# Designing a minibinder for a Cucurbita cyclic phosphodiesterase-like protein

Target, a cyclic phosphodiesterase-like protein from Cucurbita: MANPNSAPIEPCEGELYSVWALPPEDVATKIISLMSSLRSEFGGPEFEPHITVVGAIRLTPQDALNKFRSACEGVKAYQATVDQVSIGTTFYQCVFLLIHPTTEVVQISSHCCGHFGCNNSTPYMPHLSLLYANISDEMKKRAKEIADKLNEAVNGLKVPLTRLALYKTDTGDETLKSWEKIAEHDLPSS

Starting minibinder: SERAYLDSLLEELLRQMGASELAEVLREFFYAWLRENVKDPGGITFEEFARAYEAFKEQNRQLFMP

This is the structural model for those sequences.
């Protein structure tokens, strides 16, 4: 818990929801191809390439939709810069593109989190996961090498973000079968 | 130095976890958190360091989201 005095009242009902920033379909297709290559060798569930903007929060469906619509107001299409492929220590942060935390990237997350009543929006490590898995560190290093090779110039790669989406994301379900896109909002150009 | 000591503790923690690295940004956030939440980071034992890392993860779940 980030701050015990600001801990939310324990929810009794509702589902876990997240807000994701998504690239346009053509960019997503290229990233999906890389993710599929990793999944074919290392396993793990299939998921949409995304950068999480608001982490999982337990809300009723109507609350989540209302807050999502509110959070989307004023948000414009933006761009993420990839710093590197990184490996992590958890199932949900196994192999990922580490995203440079520009003022814009951080401020959009903070903005959206505020509309969701989050007091845990910072610190923030923006990233685009390529693989969810519980695999050895040796296998993660191999997956990173494959990702680096398949994405010839990872450092400095630009990922446009042109949509926000609301997803059900029960993080206790590592199969992701219960995960579901609920809504999507196209971000207008600046 | 304090930094070198903390780096040596982190290396041992990662080794026990079967990991070889922690993303640099997560390391920096953790060390900043330690300096705010532990009286003497330069004197912390490994066992205290490991418990602090678990507390850090629990208090900063937004750093570990999908």
């Amino acid at each position: 818990m980030a701050n015990p005095n600001s801990a939310p009242i324990e929810p009794c009902e509702g589902e876990l929801y997240s807000v994701w920033a998504l690239p346009p379909e053509d960019v997503a297709t290229k990233i999906i191809s890389l993710m599929s290559s990793l999944r074919s060798e290392f396993g793990g569930p299939e998921f949409e390439p995304h950068i999480t903007v608001v982490g999982a929060i337990r809300l009723t469906p109507q609350d989540a939709l209302n807050k999502f619509r509110s959070a989307c107001e004023g948000v414009k299409a933006y761009q993420a810069t990839v710093d590197q492929v990184s490996i992590g220590t958890t199932f949900y942060q196994c192999v990922f593109l580490l995203i440079h935390p520009t003022t814009e990237v951080v401020q959009i997350s903070s903005h959206c989190c505020g509309h969701f009543g989050c007091n845990n929006s910072t610190p923030y490590m923006p990233h685009l996961s390529l693989l969810y898995a519980n695999i050895s560190d040796e296998m993660k290093k191999r997956a990173k090498e494959i990702a680096d090779k398949l994405n010839e110039a990872v450092n400095g790669l630009k990922v446009p973000l042109t949509r926000l989406a609301l997803y059900k994301t029960d993080t206790g379900d590592e199969t992701l079968k219960s995960w579901e896109k609920i809504a999507e909002h196209d971000l207008p150009s600046s | 130095s304090e930094r070198a000591y903390l780096d040596s503790l982190l290396e041992e923690l990662l080794r026990q976890m079967g990991a070889s690295e922690l993303a640099e940004v997560l390391r920096e956030f953790f060390y900043a958190w330690l300096r705010e939440n532990v009286k003497d980071p330069g004197g912390i034992t490994f066992e205290e360091f490991a418990r602090a890392y678990e507390a850090f993860k629990e208090q900063n779940r937004q750093l570990f989201m999908p």

Every structure here is predicted, and every binding outcome is computed from those structures rather than measured.

## Leu26→His

Q: For predicted binding, is Leu26→His an upgrade or a downgrade on the parent, the best design so far?

A: A downgrade. In the binder's second helix, Leu26 rests against the target's Met125. Histidine keeps that contact, but the binder shifts, and its Ser20 loses hydrogen bonds to the target's Asp137 and Lys141. A polar ring probably suits the greasy methionine less well than leucine does.

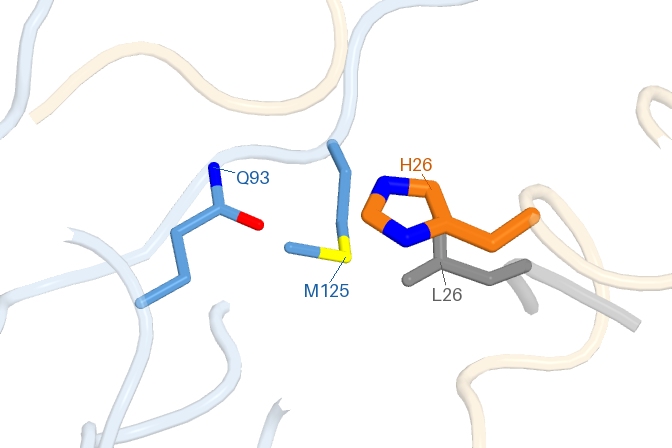
Leu26→His near the target's Gln93 and Met125, with the old side chain gray, the new one orange and target residues blue. Each close-up shows one of several predicted models, with close polar atoms joined by dashes; the text counts only contacts that most of the models share.

## Ala23→Lys and Asn60→Tyr

Q: How do Ala23→Lys and Asn60→Tyr affect the computed favourability of binding?

A: It drops sharply. Both sit in binder loops, where Ala23 has no consistent partner and Asn60 only grazes the target's Pro123. The candidate cannot be placed reliably on the target, so there are no new contacts to interpret. Either larger side chain could be responsible.

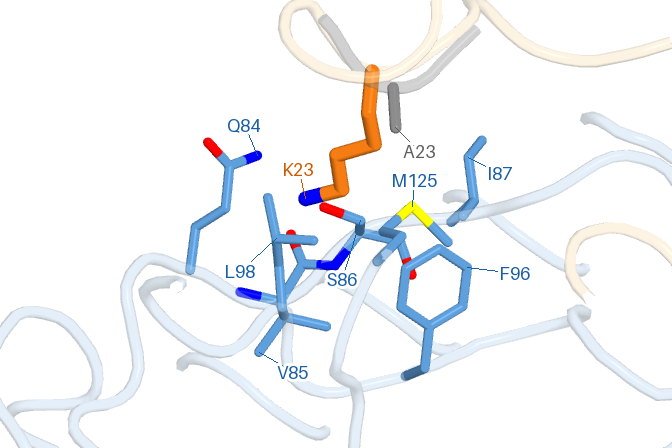
Ala23→Lys, laid onto the parent's pose, near the target's Ile87, Phe96, Leu98 and Met125.

## Ala23→Pro and Lys39→Glu

Q: If Ala23→Pro and Lys39→Glu were the only differences from the parent, would predicted binding stay the same?

A: No, it would increase. Unlike alanine, Pro23 brushes the target's Ile87, Gly88 and Phe96. Its ring may stiffen the loop while offering a compact, nonpolar surface. Binder loop position 39 has no lasting target contact before or after, though its charge reversal could still matter. The credit cannot be divided, and both changes enter the new parent.

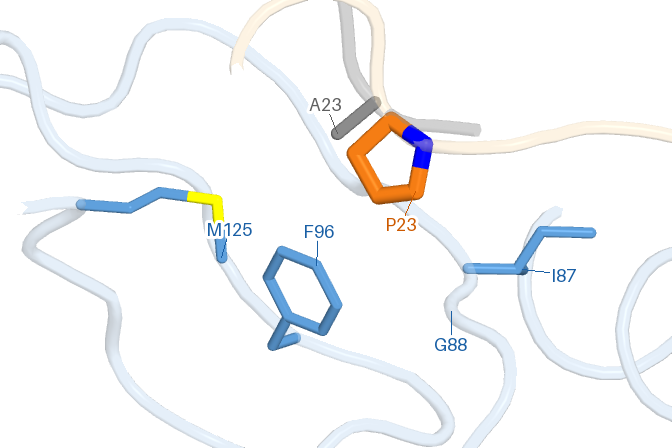
Ala23→Pro beside the target's Ile87, Gly88, Phe96 and Met125.

## Ala19→His

Q: Would Ala19→His strengthen the binder's modelled grip?

A: No, it stays roughly where it was. The binder's loop residue Ala19 lightly touches the target's Thr89 and Asp137. Histidine leans on Thr89 and hydrogen-bonds to its backbone and to the target's Lys140. Meanwhile, the binder's Met17 loses Thr89, so gain and loss may cancel. The parent keeps alanine.

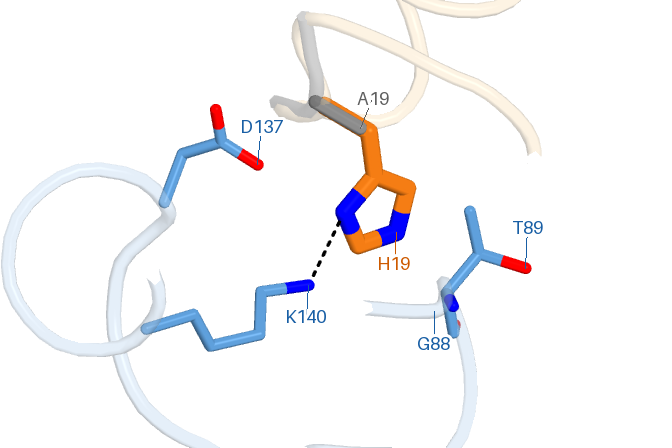
Ala19→His with the target's Gly88, Thr89, Asp137 and Lys140.

## Phe29→Met and Gln59→Glu

Q: Are Phe29→Met and Gln59→Glu bad news for predicted binding?

A: Yes, it suffers. Methionine in the binder's second helix still meets the target's Pro123, while position 59, in the third helix, trades a glancing contact with the target's Asn120 for one with Thr122. The binder's Gln62 loses its hydrogen bond to the Thr122 backbone. Aromatic rings stack well against proline, so removing one may hurt, but so may the added charge.

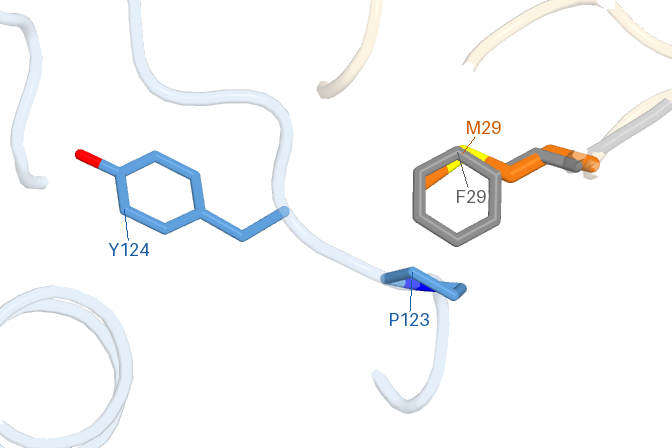
Phe29→Met beside the target's Pro123 and Tyr124.

## Leu63→Tyr

Q: Is Leu63→Tyr a step up or down in predicted binding?

A: A long step down. In the binder's tail, Leu63 nestles against the target's Pro123, Tyr124 and Met125, and its backbone hydrogen-bonds to Gln93. Tyrosine retains only Pro123 and Gln93. The binder shifts, its Ser20 leaving Asp137 and Lys141 for the target's Ser86 and Ile87. This hydrophobic patch seems to need leucine's shape.

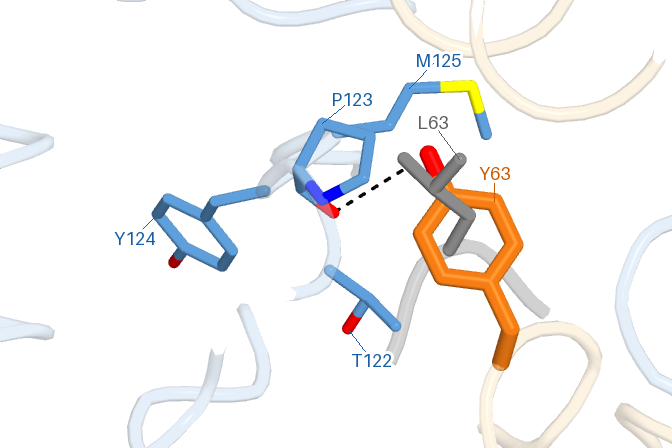
Leu63→Tyr against the target's Thr122, Pro123, Tyr124 and Met125.

## Phe29→Asp and Leu63→Ile

Q: What happens to the computed favourability of binding with Phe29→Asp and Leu63→Ile?

A: It falls steeply. The binder's Asp29 still reaches the target's Pro123, but puts a charge against a nonpolar ring. Ile63, branched closer to the backbone than leucine, loses the target's Tyr124 and Met125 and only skims Gln93 and Pro123. The binder moves, and its Ser20 side chain releases Asp137 and Lys141. Both changes plausibly contribute.

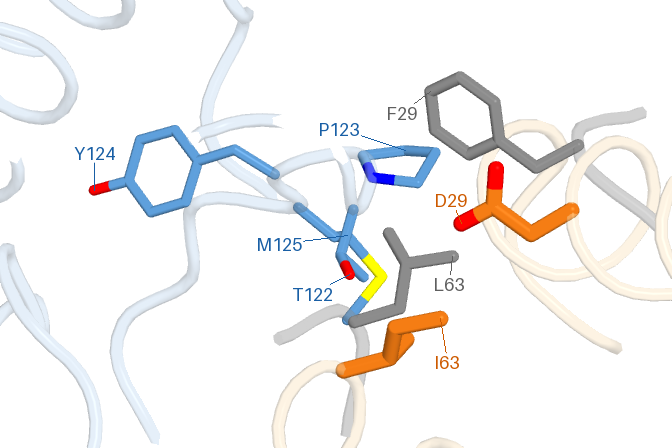
Leu63→Ile and Phe29→Asp near the target's Thr122, Pro123, Tyr124 and Met125.

## Glu21→Gln and Phe29→Tyr

Q: With only Glu21→Gln and Phe29→Tyr separating candidate from parent, would predicted binding hold steady?

A: No, it would decrease. Binder loop position 21 loses its charge but stays against the target's Ile87, and position 29 gains a hydroxyl but stays against Pro123. The losses appear in the tail, where Gln62 gives up the target's Thr122 backbone and Leu63 gives up Met125. This candidate alone cannot tell us which change is responsible.

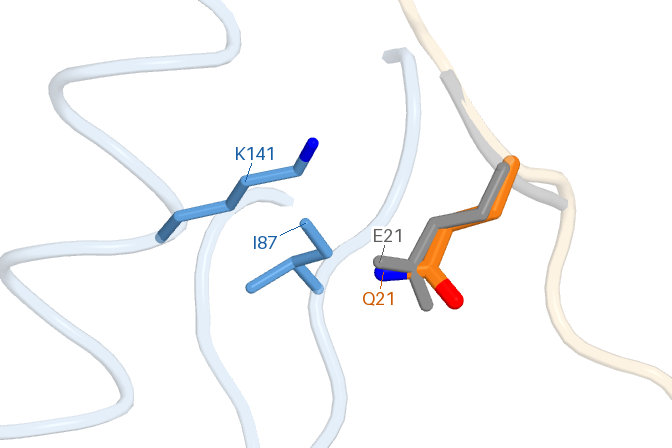
Glu21→Gln near the target's Ile87 and Lys141.

## Met17→Ser and Gln62→His

Q: Would Met17→Ser and Gln62→His tighten the modelled grip?

A: No, they weaken it. In the binder's first helix, serine appears too short to reach the target's Thr89 as methionine does. In the tail, Gln62 lies along the target's Asn120, Thr122 and Pro123, hydrogen-bonding to the backbone of the latter two. The less flexible histidine holds only Pro123. Either loss could explain the decline.

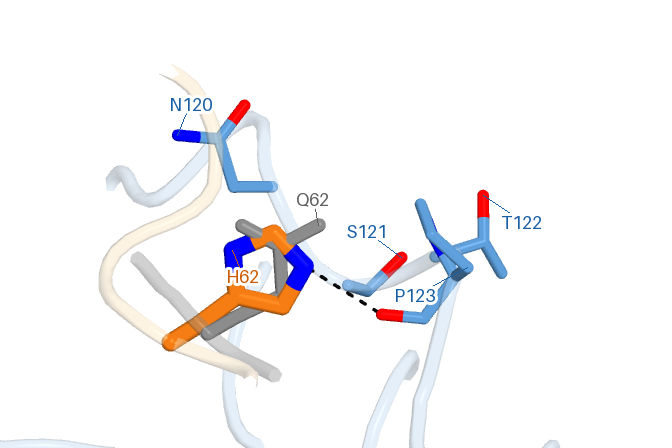
Gln62→His beside the target's loop from Asn120 to Pro123.

## Asn60→Trp and Met65→Gln

Q: Do Asn60→Trp and Met65→Gln spell trouble for predicted binding?

A: Yes, it suffers badly. The binder's Met65 lies against the target's Thr52 and Tyr124, with backbone hydrogen bonds to Gln93 and His127. The more polar glutamine sits against Gly55 instead, its backbone bonding to Thr52 and His127. Bulky Trp60 makes only faint contact with the target's Gln93 and Phe96, replacing asparagine's light touch on Pro123. The binder shifts, separating its Met17 from Thr89 and Ser20 from Asp137. Lost hydrophobic packing and added bulk are both suspects.

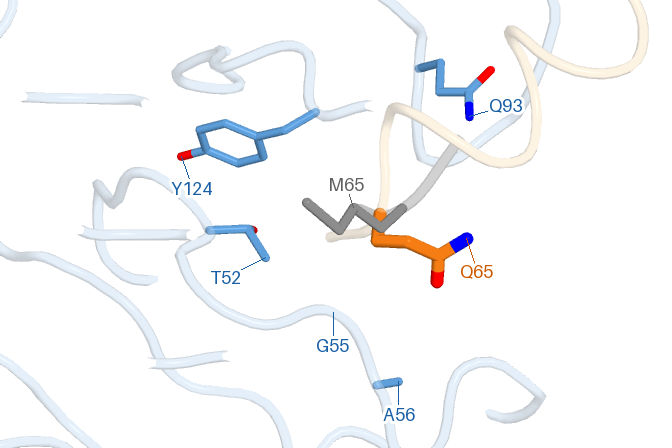
Met65→Gln among the target's Thr52, Gly55, Gln93 and Tyr124.

## Phe64→Leu

Q: Does Phe64→Leu count as a predicted upgrade or downgrade?

A: A large downgrade. The binder's Phe64, in the tail, hardly reaches the target's Gln93, whereas leucine settles against Thr90. Yet the binder repositions, and its Ser20 exchanges Asp137 and Lys141 for Ser86 and Ile87. The local contacts do not explain so large a loss. Perhaps the aromatic ring helps shape the tail.

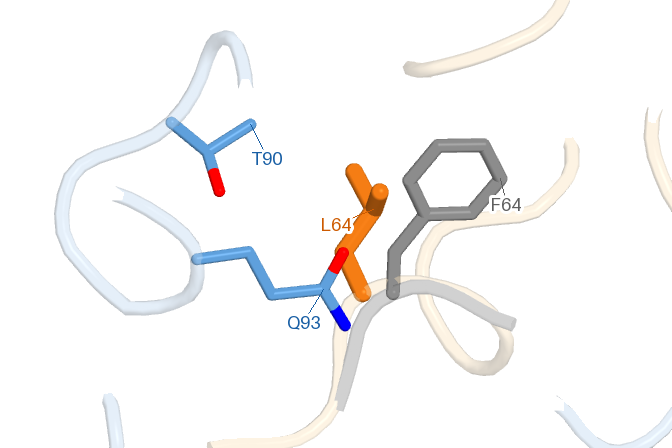
Phe64→Leu near the target's Thr90 and Gln93.

## Phe64→His and Pro66→Asp

Q: How does the computed favourability of binding respond to Phe64→His and Pro66→Asp?

A: It goes far down. The binder's last residue, Pro66, normally tucks against the target's Tyr92, Thr171 and Trp179, with backbone hydrogen bonds to Thr52 and His127. The candidate has no trustworthy bound arrangement. Aspartate seems a poor match for those aromatic neighbours, but the lightly contacting Phe64 is also replaced, and changing it alone has already proved costly.

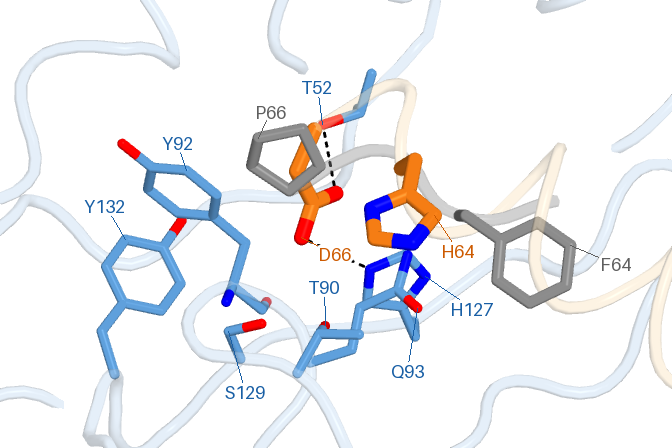
Pro66→Asp and Phe64→His near the target's Thr52, Tyr92, Gln93 and His127.

## Gln62→Tyr

Q: If Gln62→Tyr were the sole change, would predicted binding remain the same?

A: No, it would decrease greatly. Tyrosine reaches the target's Gly55, Thr122 and Tyr124 and hydrogen-bonds to the Val53 backbone. However, glutamine's bonds to the Thr122 and Pro123 backbone disappear, and the binder's Leu63 loses Met125. As with histidine, a ring seems unable to replace the slender amide.

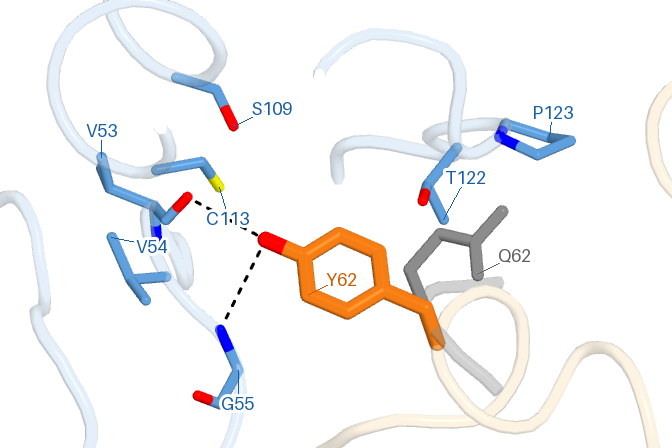
Gln62→Tyr with the target's Val53, Gly55, Thr122 and Pro123.

## Val25→Pro

Q: Would Val25→Pro give the binder a firmer modelled hold?

A: Yes, it strengthens predicted binding. Early in the binder's second helix, Val25 contacts the target's Met125. Proline keeps that contact and adds Leu98, on a target strand. Proline is often tolerated in a helix's first turn, and here it may steady the backbone while covering more hydrophobic surface. This candidate becomes the parent.

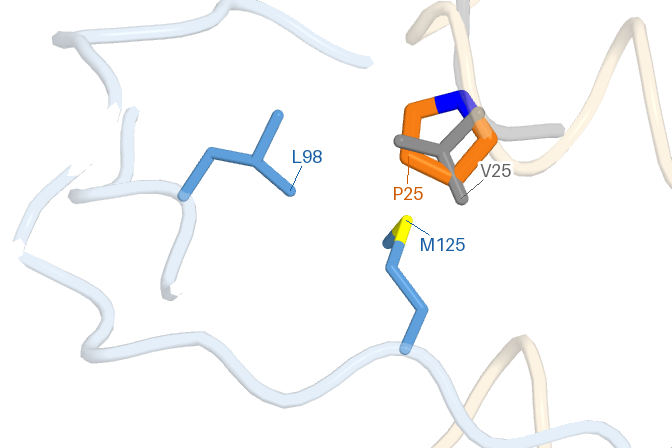
Val25→Pro beside the target's Leu98 and Met125.

## Phe29→Tyr

Q: Is Phe29→Tyr, on its own, bad news for predicted binding?

A: Yes, it weakens. Tyrosine keeps the target's Pro123 and adds Thr122, but the binder shifts, and its Ser20 again abandons Asp137 and Lys141 for Ser86 and Ile87. The hydroxyl may be hard to accommodate in the parent's pose. Together with the methionine and aspartate candidates, this suggests a preference for a purely nonpolar ring.

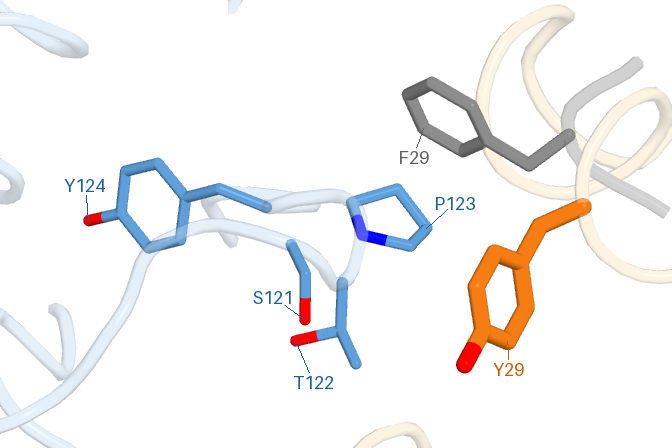
Phe29→Tyr alongside the target's Ser121, Thr122, Pro123 and Tyr124.

## What this target wants from a binder

The best design carries Ala23→Pro, Val25→Pro and Lys39→Glu. It is predicted to bind far better than the starting design, with a confidently modelled interface.

Final sequence: SERAYLDSLLEELLRQMGASELPEPLREFFYAWLRENVEDPGGITFEEFARAYEAFKEQNRQLFMP

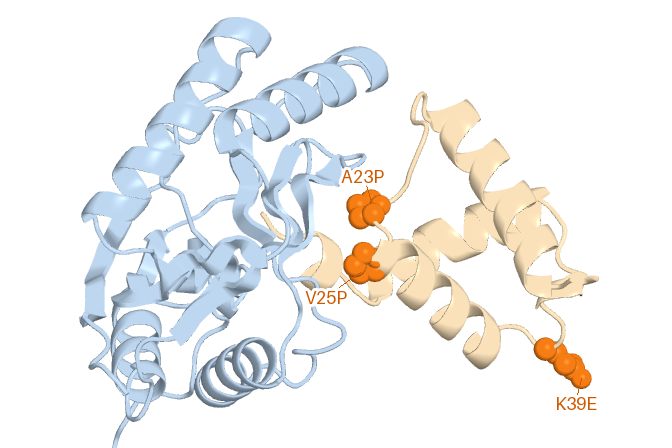
The final complex, with the target pale blue, the binder pale orange and side chains that differ from the start as orange spheres.

The predictions favor compact, nonpolar side chains on the target's hydrophobic surface. The binder's Pro23 meets Gly88 and Phe96, Pro25 meets Leu98 and Met125, Leu26 also covers Met125, and Phe29 faces Pro123. Nearby, the binder's Met17 and Glu21 rest against the target's Thr89 and Ile87, while Ser20 supplies a small polar link to Asp137 and Lys141.

They also favor leaving the binder's tail intact: Gln62 as an amide for the target's Thr122 and Pro123 backbone, Leu63 for the patch from Pro123 to Met125, and Phe64 despite its slight contact. Hydrophobic Met65 and Pro66 fit against the target's Tyr124, Tyr92 and Trp179 while their backbone bonds to Thr52, Gln93 and His127.

The predictions argue against rings at binder position 62, polar replacements at 26 and 29, and reshaping 63 or 64. Bulk at 60 is suspect, though never tested alone. New contacts are no guarantee of improvement, especially when the binder shifts and its Ser20 leaves Asp137 and Lys141.